# A minibinder against a Streptomyces SLOG family protein

The binder covers a mostly helical surface on a SLOG family protein from Streptomyces. Aromatic side chains and a methionine lie across this patch, with charged residues and a loop alongside.

Target sequence: MKILVTGSRDWEDAATVERAIFHALYETKTAHRESVLIHGACPTGADAQAARYATAMGMHVLAVPAQWDRWGKSAGYIRNGEMIDLDPDVCLAFIRSRSRGASMTADLAEKAGIETRRVLA

Starting binder, 70 residues: DDEEARQFFSDKIEWLLERIKTEGLSPELEERAKEVRKRVETGDLSDADDQVFELMREYVRQVEEKEARQ

The two are predicted to dock like this:
Amino acid sequence: MKILVTGSRDWEDAATVERAIFHALYETKTAHRESVLIHGACPTGADAQAARYATAMGMHVLAVPAQWDRWGKSAGYIRNGEMIDLDPDVCLAFIRSRSRGASMTADLAEKAGIETRRVLA
Amino acid sequence: DDEEARQFFSDKIEWLLERIKTEGLSPELEERAKEVRKRVETGDLSDADDQVFELMREYVRQVEEKEARQ
Repeated sequence: MKILVTGSRDWEDAATVERAIFHALYETKTAHRESVLIHGACPTGADAQAARYATAMGMHVLAVPAQWDRWGKSAGYIRNGEMIDLDPDVCLAFIRSRSRGASMTADLAEKAGIETRRVLA
Repeated sequence: DDEEARQFFSDKIEWLLERIKTEGLSPELEERAKEVRKRVETGDLSDADDQVFELMREYVRQVEEKEARQ
């Protein structure tokens, strides 16, 4: 199972992120070791929380960093498209204070036909 | 179905018990995991998702605490 996590860099509640990932695996009865967590390589917030959880629980982790040196202002948008192109089974979005980046990724996933779940704070 | 759910929880609990042993984590976490395993083995799945999730949270906390000391 491929799980895309996106979220605000200031997301604080790690338990909510961890529970959402666990719940997605439980719904499909999929083992952690047979699953991939896809995230945008943000060093803080939901990306970091999801990556630590996934690593500790034996999931595969796929970090997709933005190439700021190469694409400048477009790097985040291009990176988000790259994550969508990996064809995740579900997108989990943790959005605080109307974060534009997390909202944009969730919108792209939804438009691509990916099941998208938004958690607002 | 109930048996598919029981197997999902059972597999995760057994994985946790093995990790607790190999990482040398607390005896209290091991005993909690054994208690939850016993309930799941008898087919009592009411709260199993919450109990297994709470085991996972404490496991992650202890692994991170151990890594921070290194």

The binder's helix 1 meets the target from Phe22 to His32 and at Met57. Its helix 3 lies against the target from Ala15 to Phe22 and from Arg52 to Met57. Each variant is compared with the baseline, the best design so far, and its swaps carry forward only if it beats that design. All structures and outcomes here are computed predictions, plausible but untested by experiment.

## Isoleucine in place of Phe53

This helix 3 swap scores far below the starting design. The phenyl ring rests against target Glu18, Arg19 and Phe22, whereas the variant cannot be placed reliably. A shorter, branched side chain probably cannot cover the same surface.

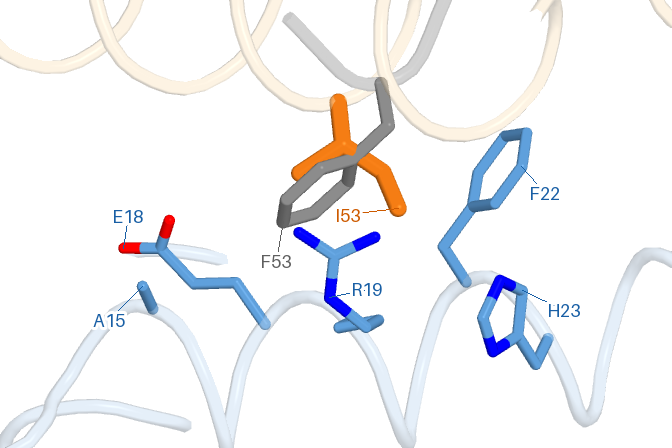
Isoleucine (orange) in place of Phe53 (gray), with target residues in blue, including Glu18, Arg19 and Phe22. The close-ups each come from a single predicted structure, whose polar contacts are dashed; the description keeps to bonds found in a majority of the models.

## Aspartate in place of Glu4, glutamine of Ala5, tyrosine of Phe53 and proline of Val60

Together these swaps are predicted to be very damaging, and leave no dependable pose. The original residues touch target Lys29, Tyr26, the Phe22 area and Ala56/Met57, respectively. Proline could disrupt helix 3, but its effect is not isolated.

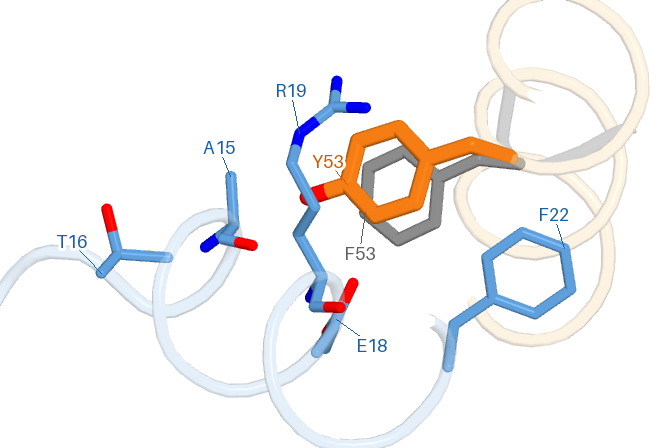
Tyrosine in place of Phe53, overlaid on the earlier pose, near target Glu18, Arg19 and Phe22.

## Isoleucine in place of Val52

The variant underperforms in silico. Both side chains sit against target Phe22 from helix 3, so the contacts do not explain the cost of one extra carbon.

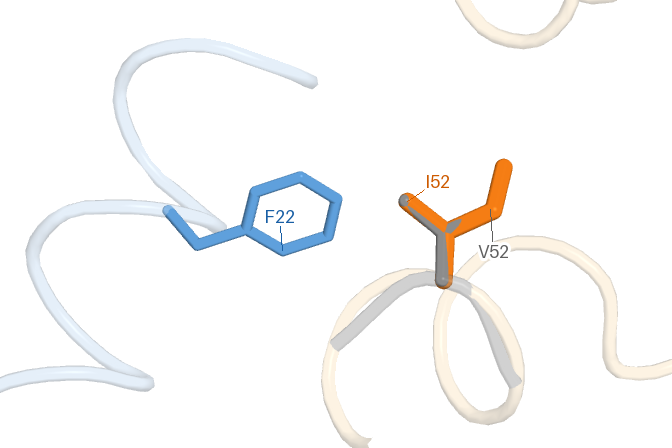
Isoleucine in place of Val52, beside target Phe22.

## Tryptophan in place of Tyr59

This swap is predicted to weaken binding greatly. Tyrosine leans on target Met57 from helix 3, and tryptophan keeps that contact while adding Ala56. The larger ring may fit awkwardly despite touching more of the target.

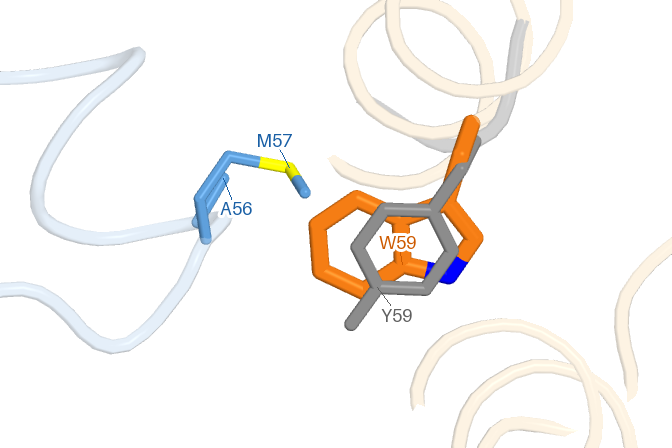
Tryptophan in place of Tyr59, with target Ala56 and Met57.

## Aspartate in place of Glu4

The variant scores about level with the baseline and is not kept. Glutamate, early in helix 1, lies along target Lys29, which the shorter aspartate only grazes. That contact seems to matter little.

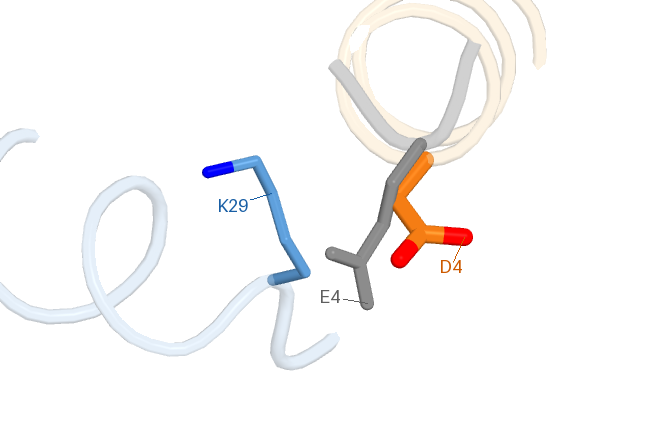
Aspartate in place of Glu4, near target Lys29.

## Valine in place of Phe8, glutamate of Asp50, lysine of Phe53 and isoleucine of Arg57

This combination underperforms badly in silico, and its placement is uncertain. It removes two rings that meet target Phe22 and alters the salt-bridge partners of target Arg19 (Asp50) and Glu18 (Arg57). The individual costs cannot be separated.

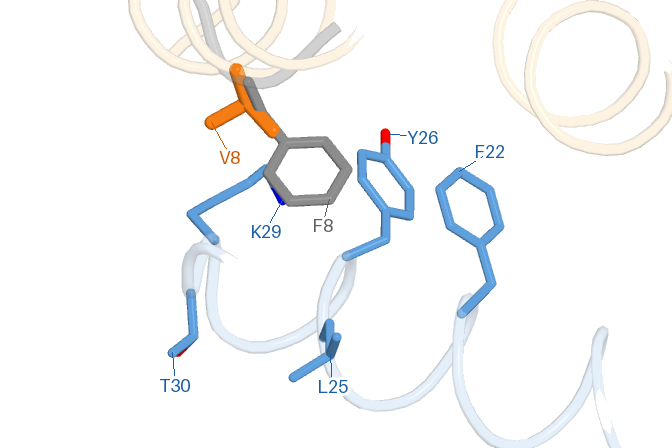
Valine in place of Phe8, overlaid on the earlier pose, near target Phe22, Leu25, Tyr26 and Lys29.

## Aspartate in place of Glu4, serine of Ala5, alanine of Phe8 and methionine of Phe9

These helix 1 swaps are expected to hurt. Ala8 gives up the ring's contacts with target Phe22, Leu25, Tyr26 and Lys29, and Asp4 finds no stable partner. Met9 still meets target Tyr26, while Ser5 only brushes it. Elsewhere, binder Lys12 stops packing against target His32, and binder Arg57 loses its salt bridge to target Glu18. The missing ring at position 8 is a plausible contributor.

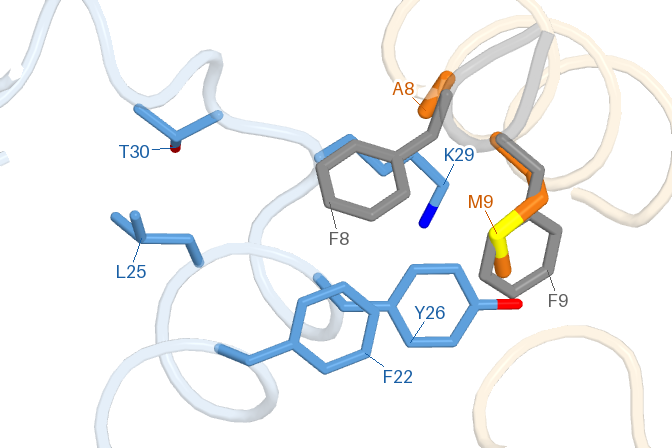
Alanine in place of Phe8 and methionine in place of Phe9, with target Phe22, Leu25, Tyr26 and Lys29.

## Proline in place of Asp50

Proline is predicted to weaken binding. The aspartate's salt bridge from helix 3 to target Arg19 disappears, as does that of binder Glu54, and proline makes no lasting contact. Both the lost charge and the constrained backbone could matter.

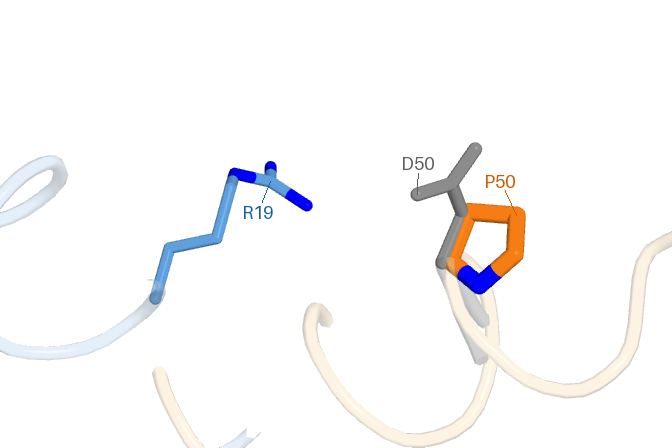
Proline in place of Asp50, near target Arg19.

## Tryptophan in place of Phe8

This swap is predicted to strengthen binding, and the variant becomes the baseline. Tryptophan keeps the helix 1 contacts with target Phe22, Leu25, Tyr26 and Lys29 and adds a hydrogen bond to the backbone of target Thr30. Its ring NH, a donor that phenylalanine lacks, probably explains the gain.

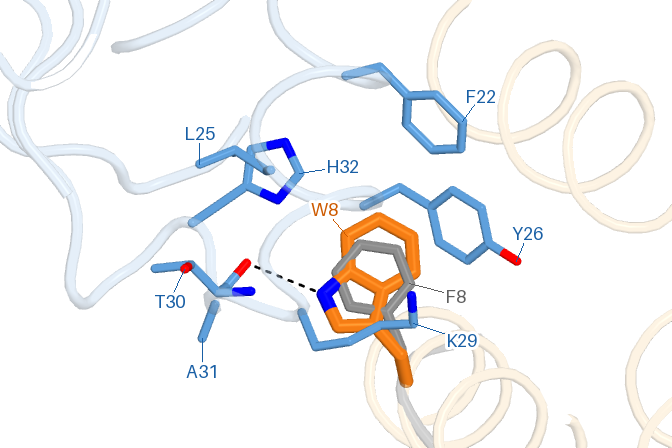
Tryptophan in place of Phe8, among target Phe22, Leu25, Tyr26, Lys29 and Thr30.

## Histidine in place of Phe9

The variant scores below the baseline. Either ring meets target Tyr26 from helix 1, but the more polar histidine may suit it less. Farther away, binder Met56 loses target Phe22 and His32, although binder Tyr59 gains packing and a backbone hydrogen bond at target Ala56.

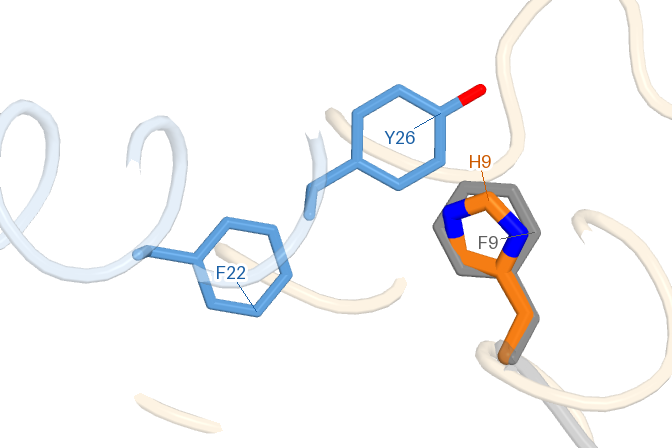
Histidine in place of Phe9, with target Phe22 and Tyr26.

## Isoleucine in place of Trp8

Isoleucine is expected to hurt severely, and no trustworthy pose emerges. It cannot donate the hydrogen bond to target Thr30 and is probably too small to span the target from Phe22 to Lys29.

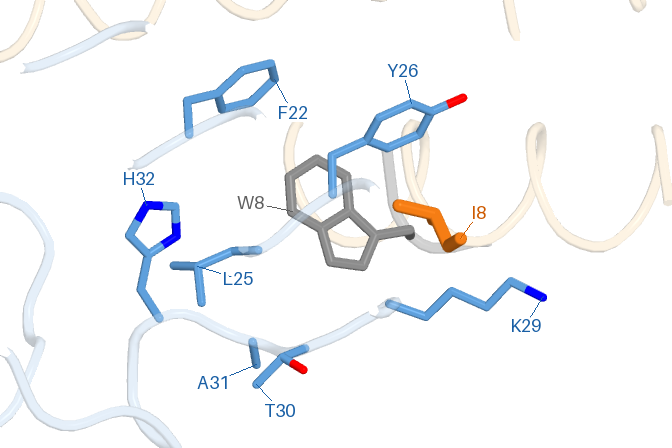
Isoleucine in place of Trp8, near target Phe22, Tyr26, Lys29 and Thr30.

## Lysine in place of Trp15

This helix 1 swap is predicted to be highly damaging. Tryptophan covers target Met57, whereas lysine merely skims target Arg33, a like charge. Binder Lys12 also loses target Met57, and binder Met56 loses target Tyr53. The target's methionine appears to need a broad, nonpolar neighbor.

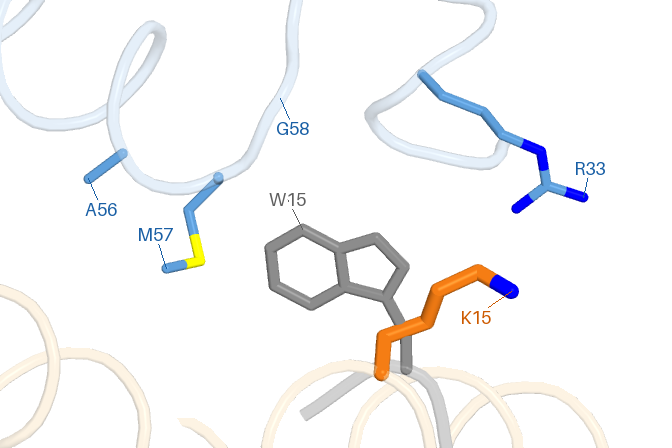
Lysine in place of Trp15, with target Arg33 and Met57.

## Leucine in place of Ala5, tyrosine of Asp50, glutamine of Phe53 and leucine of Met56

The variant scores far below the baseline and adopts a different pose. Leu5 now meets target Met104, Tyr50 grazes target Leu108, and Gln53 and Leu56 gather around target Tyr77. Losing the Asp50 salt bridge and altering the packing around target Phe22 may leave too little to hold the original site.

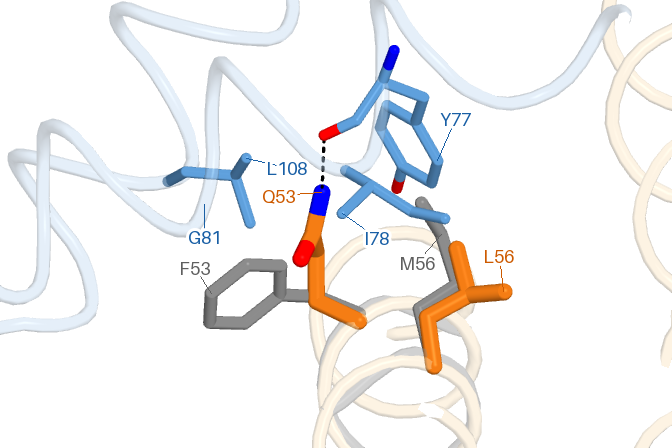
Glutamine in place of Phe53 and leucine in place of Met56, with the old binder overlaid on the new pose, near target Tyr77, Ile78 and Leu108.

## Isoleucine in place of Phe9, asparagine of Asp50, tyrosine of Phe53 and methionine of Tyr59

These swaps are predicted to weaken binding sharply, with no reliable placement. They change the rings facing target Tyr26, Phe22 and Met57 and neutralize a partner of target Arg19. Both variants with tyrosine at binder position 53 fare poorly, but neither isolates it.

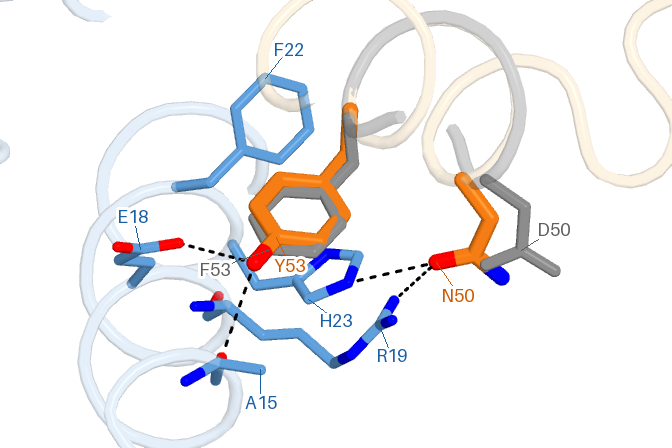
Tyrosine in place of Phe53 and asparagine in place of Asp50, near target Glu18, Arg19 and Phe22.

## Methionine in place of Trp8, aspartate of Glu54, tryptophan of Tyr59 and tyrosine of Glu64

In silico, this set underperforms by a wide margin, and its pose is unresolved. It removes the hydrogen-bond donor to target Thr30 and changes the acids paired with target Arg19 and Arg52. It also includes Trp59, already costly alone.

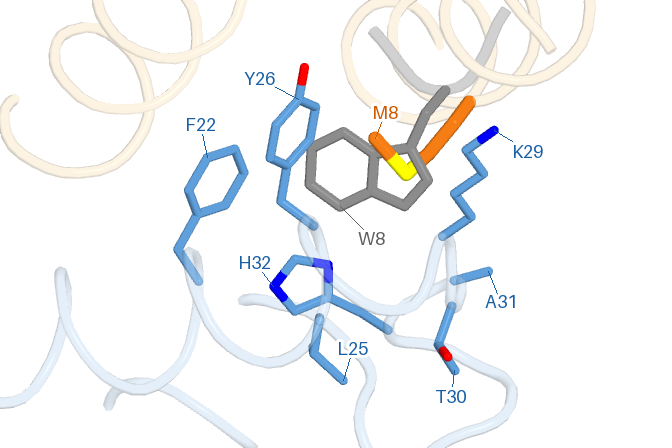
Methionine in place of Trp8, near target Phe22, Tyr26, Lys29 and Thr30.

## Tyrosine in place of Asp49

The swap is predicted to be advantageous and joins Trp8 in the baseline. From helix 3, aspartate hardly reaches target Phe22 and His23. Tyrosine lies against both, extends to Tyr26 and hydrogen-bonds to His23, apparently covering an underused aromatic patch. Binder Tyr59 also gains packing and a backbone hydrogen bond at target Ala56, and binder Val60 reaches target Tyr53, while binder Ala5 eases off target Tyr26.

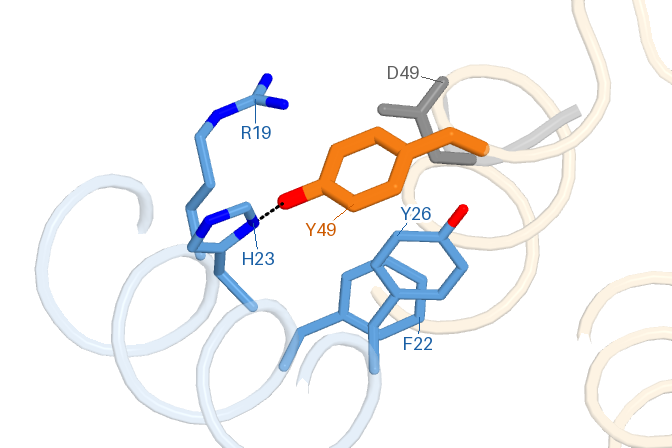
Tyrosine in place of Asp49, with target Phe22, His23 and Tyr26.

## Glutamine in place of Glu54

Glutamine is predicted to be tolerated, with no clear gain, so Glu54 stays. Both residues only skim target Arg19 in this comparison, which may be why the charge matters little. Binder Val60 loses target Tyr53 without evident cost.

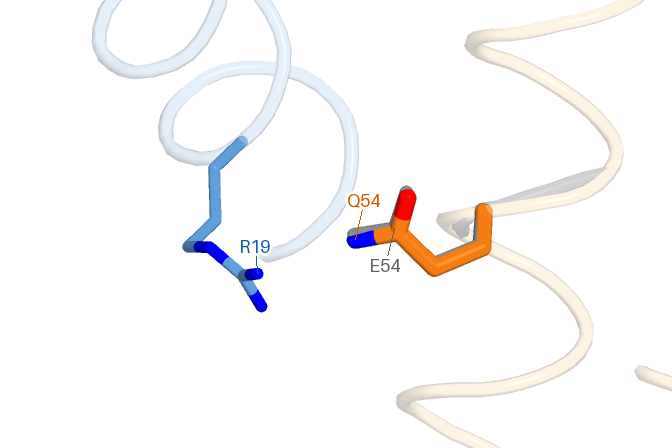
Glutamine in place of Glu54, near target Arg19.

## Phenylalanine in place of Val52

This swap is expected to hurt. Position 52 still meets target Phe22, but binder Tyr49 stops packing against target His23, and the Asp50 salt bridge breaks. New contacts from binder Trp8 to target His32 and binder Lys12 to the target Met57 backbone do not compensate. Together with the isoleucine result, this suggests little room beyond a valine.

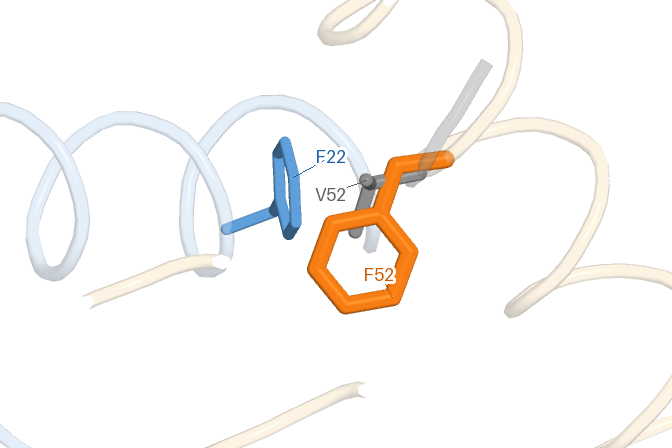
Phenylalanine in place of Val52, beside target Phe22.

## Serine in place of Ala5, serine of Met56, phenylalanine of Tyr59 and leucine of Glu64

The variant outperforms the baseline in silico, and all four swaps are kept. Ser5, like alanine, only brushes the target. Ser56 retains target Met57 but gives up Phe22, His32 and Tyr53. Phe59 keeps target Met57 and loses Ala56, hydrogen bond included, while Leu64 trades a salt bridge with target Arg52 for packing.

Elsewhere, binder Trp8, Leu16 and Arg57 gain packing against target His32, Met57 and Glu18, respectively. The helices may settle more snugly, but the local losses do not explain the gain, and no single swap can take credit.

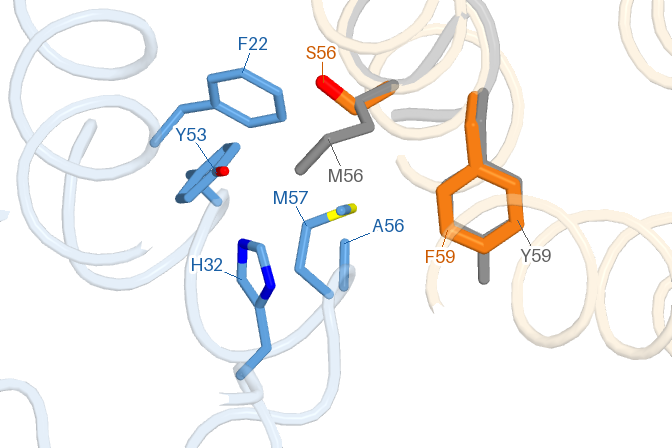
Serine in place of Met56 and phenylalanine in place of Tyr59, with target Phe22, His32, Tyr53, Ala56 and Met57.

## The final design and what the target wants

The last variant is the best overall and scores far above the start, with a confidently predicted interface. It carries Ser5, Trp8, Tyr49, Ser56, Phe59 and Leu64.

Final binder: DDEESRQWFSDKIEWLLERIKTEGLSPELEERAKEVRKRVETGDLSDAYDQVFELSREFVRQVLEKEARQ

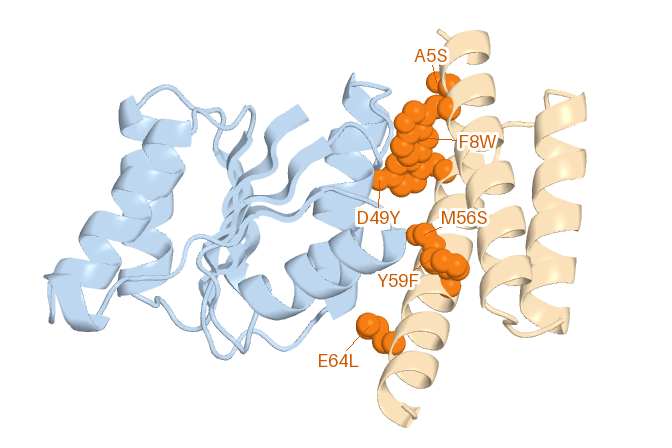
The final complex, with the target pale blue, the binder pale orange and side chains that differ from the start as orange spheres.

The predictions favor aromatic rings around target Phe22 and Tyr26. On the binder, that means tryptophan at 8, bonding to the target Thr30 backbone, tyrosine at 49, bonding to target His23, and phenylalanines at 9 and 53. Around target Met57 they favor nonpolar cover from binder Trp15, Leu16, Val60 and a single ring at 59. Binder Asp50 and Arg57 complement target Arg19 and Glu18, while binder positions 4 and 54 accept conservative swaps.

The predictions argue against aliphatic side chains at binder positions 8 and 53, histidine at 9, lysine at 15, proline at 50, side chains bulkier than valine at 52, and tryptophan at 59.